Q: A tryptophan sits on a strand at this site on the target, a STAS domain-containing protein from Mycobacteriaceae. The binder is a 63-residue minibinder.

Target: MTTSRITDTAFATPATEATQAWRSHTAIFTIHWGRSGAVVAADGEIDAANAGPFADYARRCADCCEWLVLDLAELTFIGTVGFTALQSVSARCAAAQTQLMVIPSPAVTSVLRICDPQSRLPLVSSLADALADVQKSGRPLRAVT

Starting binder: PILSYEEFKRRLNKGDIARFAKLFSSERIESMLRKLYRLYRQGKLSLSSVRRQLREFARFMRQ

Backbone model:
């Protein structure tokens, strides 16, 4: 038996189970799978061609994870079609009882100021902060009445 | 009637579970199954819906 995973980065972040990446015309999307959650990172621009696939991937992560971080810090454009995608992911996380956290970029913040005036999307400042929140609230079986 | 967790797991498609093991540790798979069981116990997912979600995720991971 040789499946021991001793090479995780003990002093930086939780162990990563696997990493997948794909490229659309205007953006690169990366999924980092953790033990009970995932980080979906987007770099570039979300447009009408990739918003659907992006939301599809994120919702699949939500279904099988206890937490999901959308790392949009490198996103330079999102628009209203991207905001609709974020709402779809947020709704799926709520239905699947998945803790959602979103790391914005200036472009994302600008769109959310207009489209999400009641601040319903759960923003965090950095990946480090998001992962710290997950560690504090990563209790299994939380019953909520 | 509501199945126990072990009975719930026995009702799942073993081929789909085996596909998850190609990428994920057993602990990761258990975390996913316990989450789906939680939603099943709460009445938010039927057993058939759980099976469908696992099949869809298994297809997603084939890429």
């Amino acid at each position: 038996m040789t499946t021991s995973r001793i090479t995780d980065t003990a002093f930086a972040t939780p162990a990563t189970e696997a990493t997948q990446a794909w490229r659309s015309h205007t953006a690169i999307f990366t999924i980092h799978w953790g033990r009970s959650g995932a980080v979906v990172a987007a770099d570039g621009e979300i447009d009408a061609a990739n918003a659907g696939p992006f939301a599809d991937y994120a919702r699949r992560c939500a279904d099988c994870c206890e937490w999901l971080v959308l790392d949009l810090a490198e996103l330079t454009f999102i628009g209203t079609v991207g905001f609709t995608a974020l709402q779809s992911v947020s709704a799926r996380c709520a239905a699947a009882q998945t803790q959602l956290m979103v790391i914005p970029s200036p472009a994302v913040t600008s769109v959310l100021r207009i489209c999400d005036p009641q601040s319903r999307l759960p923003l965090v400042s950095s990946l480090a902060d998001a992962l710290a929140d997950v560690q504090k609230s990563g209790r299994p079986l939380r019953a909520v009445t | 009637p509501i199945l126990s967790y072990e009975e719930f797991k026995r009702r799942l498609n073993k081929g789909d579970i085996a596909r998850f093991a190609k990428l994920f540790s057993s602990e990761r798979i258990e975390s996913m199954l316990r989450k789906l069981y939680r939603l099943y116990r709460q009445g938010k997912l039927s057993l058939s819906s759980v099976r469908r979600q696992l099949r869809e995720f298994a297809r997603f991971m084939r890429q």

How do they meet?

A: That tryptophan, target Trp33, lies against binder Phe24 and Phe57. The binder's third helix runs past target Cys64, Glu66 and Gln97, and its fourth meets target Tyr57 and Arg60. All structures and binding changes here are computed predictions, not measurements. Each variant is compared with the parent sequence, the best design so far.

Q: Binder Met32, in the third helix, rests on target Cys64. I can only afford variants that improve binding. Does methionine 32 to arginine qualify?

A: It doesn't; predicted binding drops sharply. Arginine hydrogen-bonds to the backbone of target Gly34, Arg35 and Gly37, but the binder shifts and its Arg28 loses its bonds to the target backbone. The two arginines may compete for one loop.

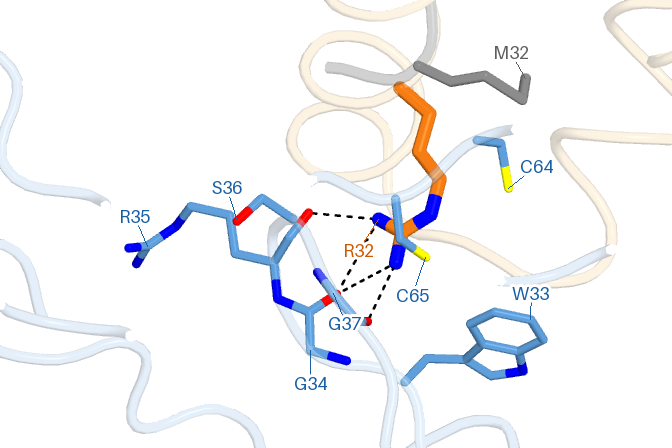
Methionine 32 to arginine near target Gly34, Arg35 and Cys64, with the old side chain gray, the new orange and the target blue. Only one of the repeated predictions is pictured each time, with dashes for its possible hydrogen bonds; the text goes by what most predictions agree on, which may be fewer bonds.

Q: Binder Arg28 bonds to the backbone of target Gly34 and Cys64, and binder Phe57 covers target Trp33 and Cys64. Is arginine 28 to threonine with phenylalanine 57 to aspartate at least as good as the parent sequence?

A: No, it is predicted to fall short. Threonine bonds to target Glu17 and aspartate pairs with target Arg60. These probably cannot replace the lost backbone bonds and aromatic packing, though either substitution could be responsible.

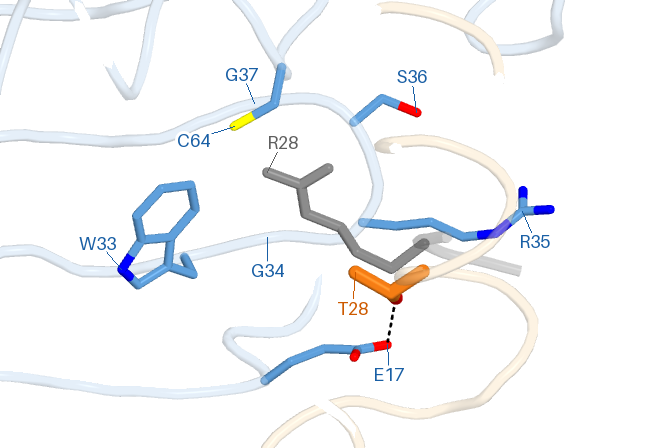
Arginine 28 to threonine near target Glu17, Gly34 and Arg35.

Q: Binder loop residues Lys44 and Gln63 graze target Gln97 and Tyr57, respectively. Rate lysine 44 to arginine with glutamine 63 to glutamate: helps, hurts, or neutral?

A: Neutral, by prediction. Arginine bonds to the backbone of target Ala95, and glutamate brushes target Gln20. Such peripheral contacts seem to add little.

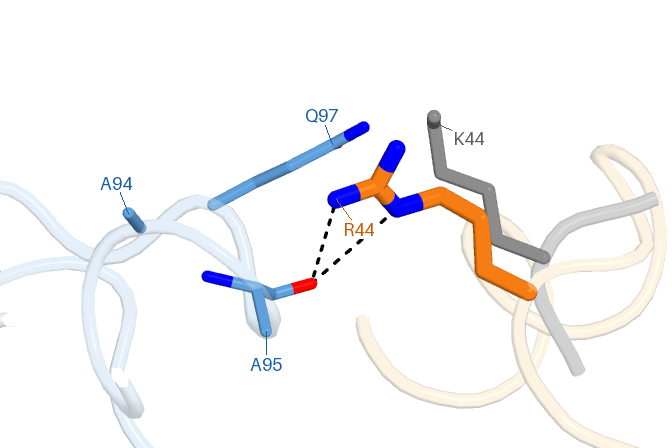
Lysine 44 to arginine near target Ala95 and Gln97.

Q: Binder Phe60, in the fourth helix, leans on target Tyr57 and Arg60. Does phenylalanine 60 to methionine reduce affinity?

A: No, predicted affinity increases, and this variant becomes the parent sequence. Methionine keeps both contacts and also reaches target Trp33. Its flexible chain probably fits between the target's aromatic residues better than a rigid ring does.

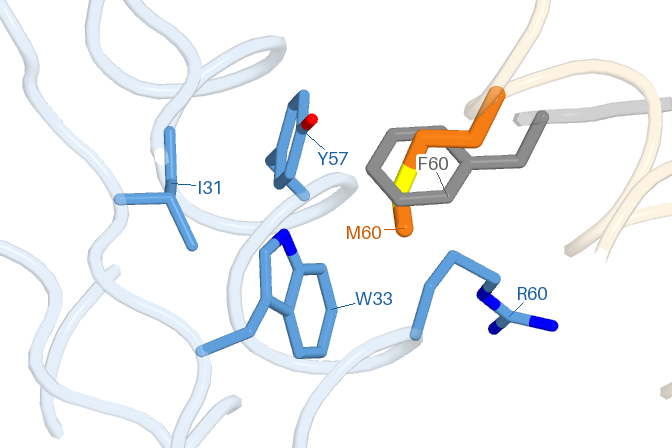
Phenylalanine 60 to methionine among target Trp33, Tyr57 and Arg60.

Q: Binder Lys44 only skims target Gln97. Is lysine 44 to leucine a neutral change?

A: No, it is predicted to be highly detrimental. Leucine hardly meets the target, while elsewhere binder Ser25 loses its bonds to target Glu17. The local contacts don't explain so large a loss.

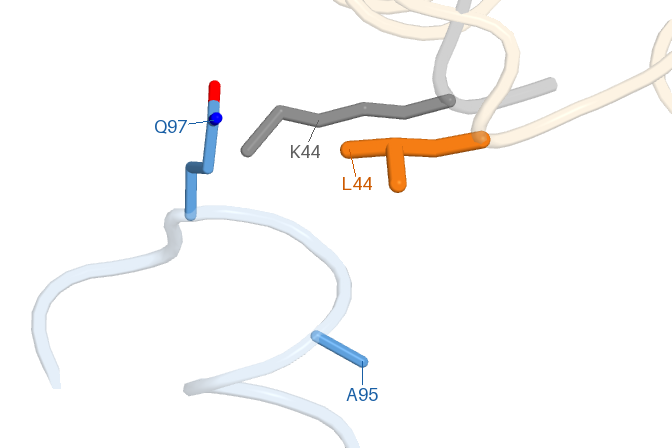
Lysine 44 to leucine beside target Ala95 and Gln97.

Q: Binder Glu27, in the third helix, forms a salt bridge with target Arg35. What happens with glutamate 27 to aspartate?

A: Predicted binding is roughly unchanged, and the parent sequence stays. The shorter acid scarcely reaches target Arg35, suggesting that the salt bridge is dispensable.

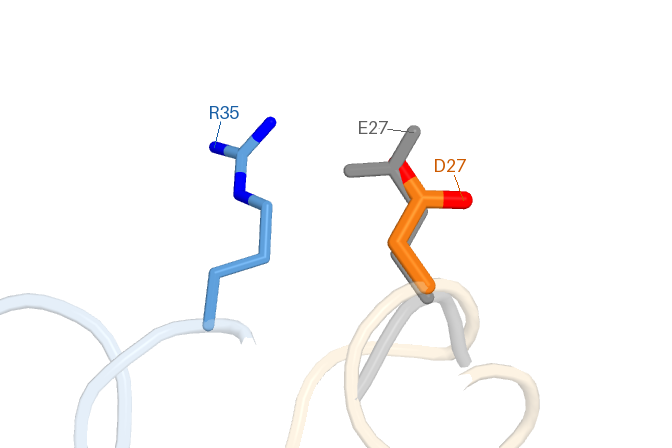
Glutamate 27 to aspartate beside target Arg35.

Q: Binder Glu27 pairs with target Arg35, and binder Glu56, in the fourth helix, with target Arg60. Does glutamate 27 to glycine with glutamate 56 to aspartate qualify as an improvement?

A: It qualifies; predicted binding goes up, and both substitutions join Met60 in the parent sequence. Glycine makes no lasting contact, and aspartate rests against target Arg60 without a salt bridge. Binder Lys35 gains a bond to the backbone of target Asp63, while binder Ser25 releases target Glu17. The helices may seat better, but neither substitution can be credited alone.

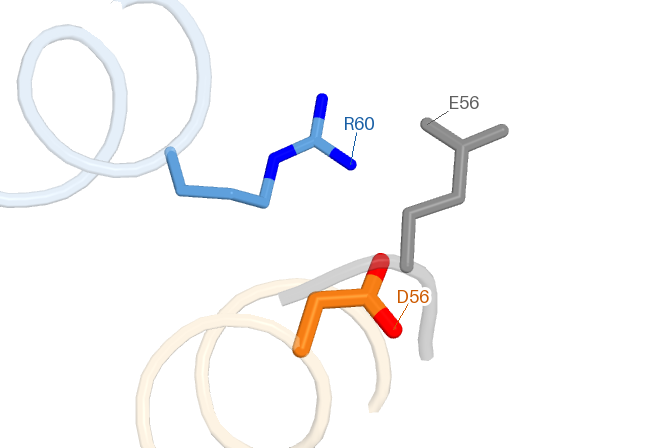
Glutamate 56 to aspartate beside target Arg60.

Q: Binder Met32 touches target Cys64, and binder Leu39 touches target Ala96 and Gln97. I need to match the parent sequence. Does methionine 32 to arginine with leucine 39 to histidine clear that bar?

A: No, it falls far short in the prediction, and no reliable binding arrangement emerges. Arg32 is already damaging alone in the starting binder, so it is the likely culprit; histidine's share is unknown.

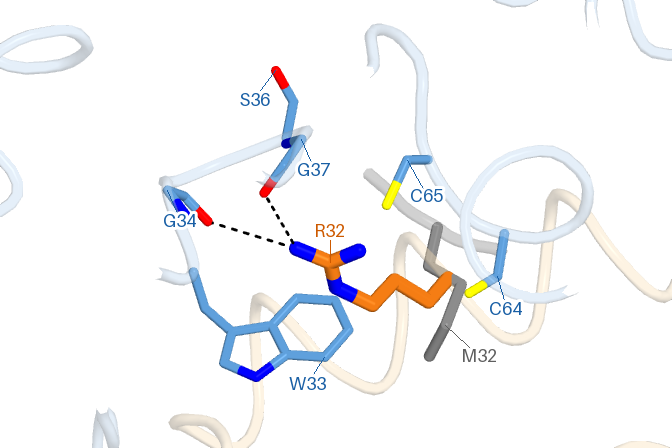
Methionine 32 to arginine near target Trp33, Ser36 and Cys64.

Q: Binder Ser25 now has no steady partner, while binder Lys35 bonds to target Thr98 and the backbone of target Ala62, Asp63, Cys65 and Ala96. How does serine 25 to leucine with lysine 35 to arginine rate?

A: It hurts predicted binding badly, and the binder cannot be placed with confidence. Lysine's compact ammonium group plausibly suits that cluster of carbonyls better than arginine's broad tip, although the leucine may contribute.

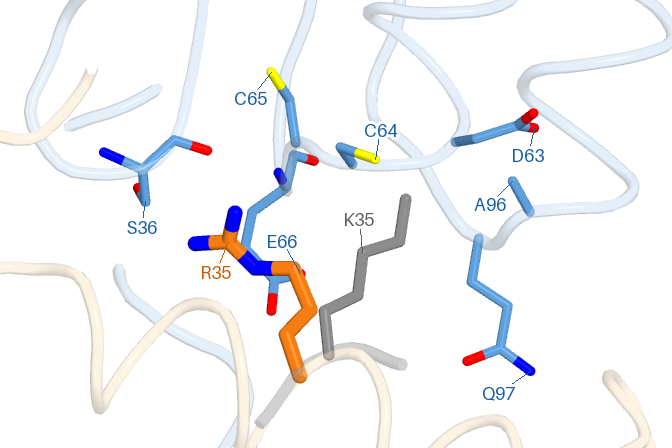
Lysine 35 to arginine, laid onto the earlier pose, near target Asp63, Cys65 and Ala96.

Q: Binder Ile17, in the second helix, has no stable target contact, and binder Met61 touches target Trp33. Does isoleucine 17 to phenylalanine with methionine 61 to leucine reduce affinity?

A: Yes, modelled affinity decreases. Phenylalanine finds no partner, the binder shifts, and leucine leaves target Trp33, making a backbone hydrogen bond with target Gln20. Lost tryptophan packing may be the cost, but the two effects aren't separated.

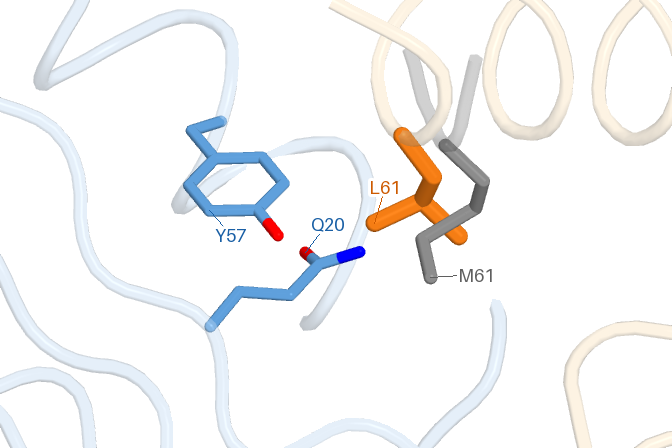
Methionine 61 to leucine near target Gln20 and Tyr57, with the old binder laid onto the new pose.

Q: Binder Arg28 now lies on target Trp33 and bonds to the backbone of target Gly34; neighbouring binder Ile29 has no steady target contact. Is arginine 28 to methionine with isoleucine 29 to leucine neutral?

A: No, it is computed to be detrimental. Leucine stays off the interface. Methionine still touches the tryptophan, but its side chain cannot donate a hydrogen bond, which may explain the loss.

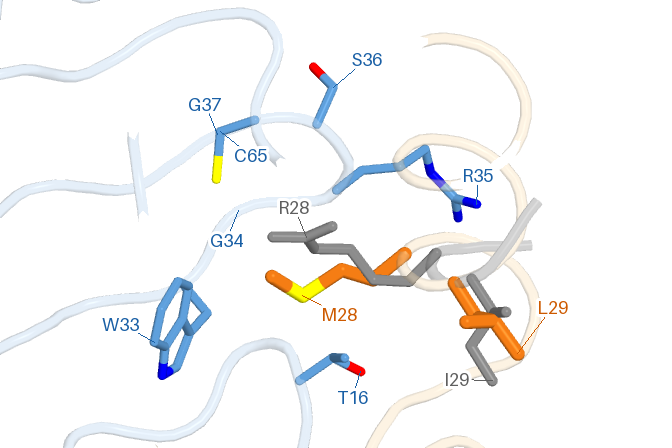
Arginine 28 to methionine and isoleucine 29 to leucine near target Trp33 and Gly34.

Q: Starting from those same contacts, what happens with arginine 28 to methionine alone?

A: Predicted binding gets weaker, so this substitution is enough to do harm. Here methionine settles against target Glu17 and Arg35. Both methionine variants lack the bond to target Gly34, a plausible common cause.

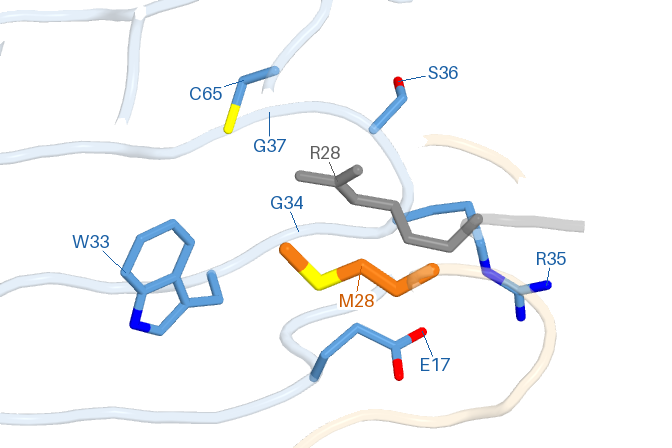
Arginine 28 to methionine near target Glu17, Gly34 and Arg35.

Q: Binder Phe24 reaches target Trp33 from a loop. With a budget only for improvements, does phenylalanine 24 to leucine qualify?

A: It doesn't; expected binding goes down. Leucine still meets target Trp33, but probably offers less than the broad surface of an aromatic ring.

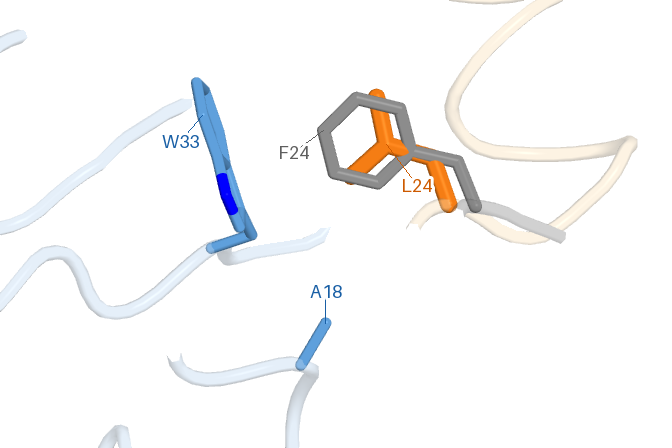
Phenylalanine 24 to leucine near target Ala18 and Trp33, with the old binder laid onto the new pose.

Q: Binder Arg28 holds target Trp33 and Gly34, while binder Leu36 grazes target Asp63. Does arginine 28 to leucine with leucine 36 to tyrosine at least match the parent sequence?

A: No, its predicted binding falls short. Leucine contacts target Trp33 and Ser36, tyrosine reaches target Cys64, and binder Met60 loses the tryptophan. The missing arginine bond again fits, though tyrosine's bulk may also matter.

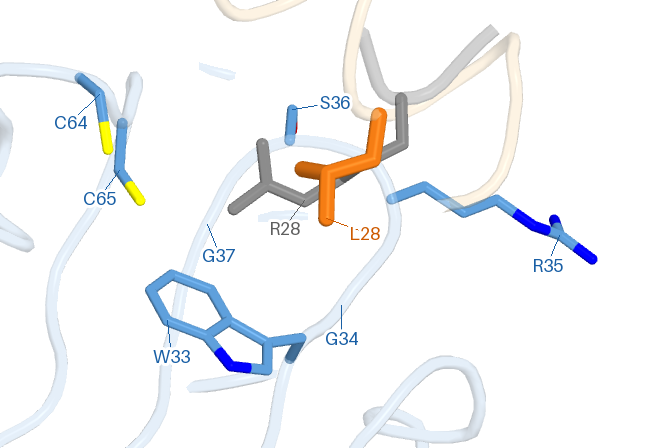
Arginine 28 to leucine near target Trp33, Gly34 and Ser36.

Q: Binder Phe57, in the fourth helix, nestles among target Trp33, Arg60 and Cys64. Does phenylalanine 57 to tyrosine help, hurt, or do neither?

A: It hurts predicted binding severely. Tyrosine keeps the same partners, while binder Lys35 loses its bond to target Asp63. Burying a hydroxyl may be costly, but the contacts alone don't explain the size of the drop.

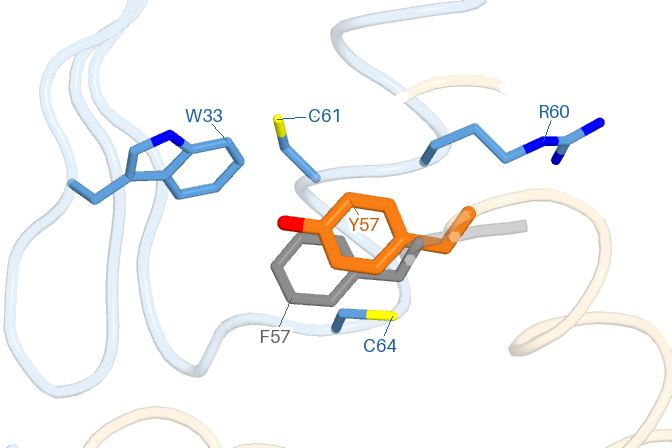
Phenylalanine 57 to tyrosine among target Trp33, Arg60 and Cys64.

Q: Binder Leu23, in the second helix, brushes target Glu17, and binder Phe24 rests on target Trp33. Does leucine 23 to valine with phenylalanine 24 to leucine reduce affinity?

A: Yes, predicted affinity decreases greatly. Valine meets target Gln20 and leucine keeps target Trp33, but the binder shifts, and its Lys35 and Arg38 lose some contacts. The loss exceeds that from Leu24 alone, perhaps because shrinking both neighbours unseats the binder.

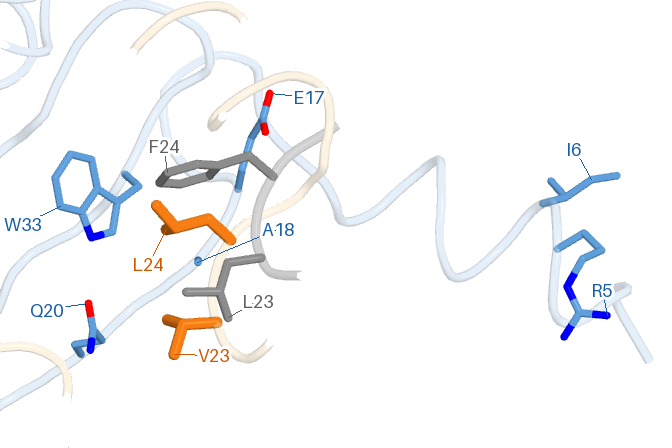
Leucine 23 to valine and phenylalanine 24 to leucine near target Glu17, Gln20 and Trp33.

Q: Binder Leu23 skims target Glu17, and binder Gln53, in the fourth helix, touches target Asp63. Is leucine 23 to valine with glutamine 53 to isoleucine neutral?

A: Yes, it is predicted to be neutral, so the parent sequence stays. Valine remains at the fringe, and isoleucine keeps the contact with target Asp63. Binder Val23 seems tolerable here, where Phe24 is intact.

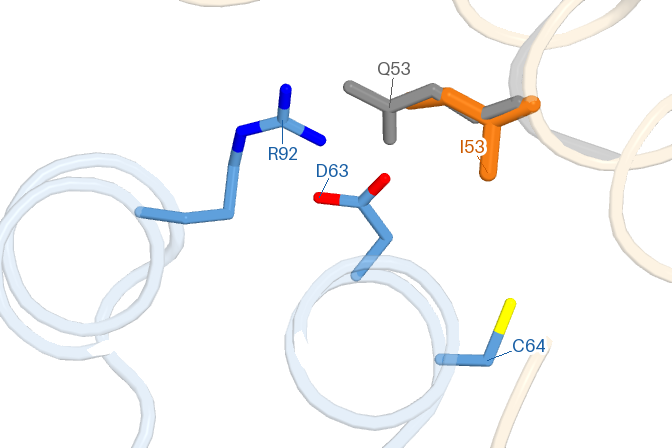
Glutamine 53 to isoleucine near target Asp63, Cys64 and Arg92.

Q: Which design is best overall?

A: The one carrying phenylalanine 60 to methionine, glutamate 27 to glycine and glutamate 56 to aspartate. It is predicted to bind better than the starting binder, with a confidently modelled interface.

Final binder: PILSYEEFKRRLNKGDIARFAKLFSSGRIESMLRKLYRLYRQGKLSLSSVRRQLRDFARMMRQ

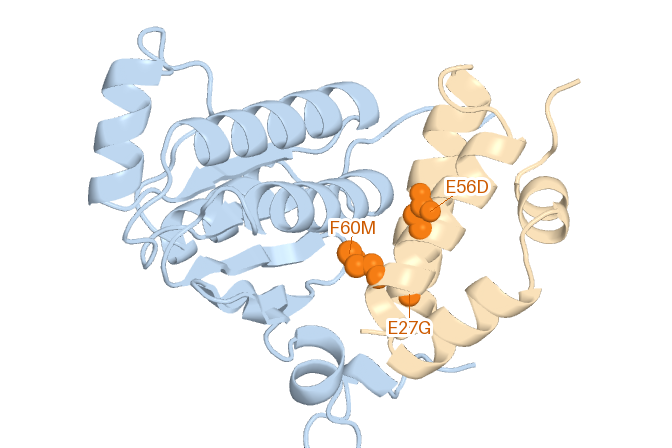
The final complex, with the target pale blue, the binder pale orange and the changed side chains as orange spheres.

Q: What does this target want from a binder?

A: The predictions favor a nonpolar cluster around target Trp33, with phenylalanine at binder positions 24 and 57, methionine at 60 and, less certainly, methionine at 61. Along the binder's third helix, they favor Arg28 and probably Lys35 as hydrogen-bond donors to the target backbone, with Met32 against target Cys64. Binder Arg38, Leu39 and Gln42 complete the interface around target Glu66, Ala96 and Gln97, though none is varied alone. Salt bridges from binder positions 27 and 56 appear unnecessary.

In the binder, the predictions argue against arginine at 32, tyrosine at 57, leucine at 24 or 44, and uncharged replacements for Arg28.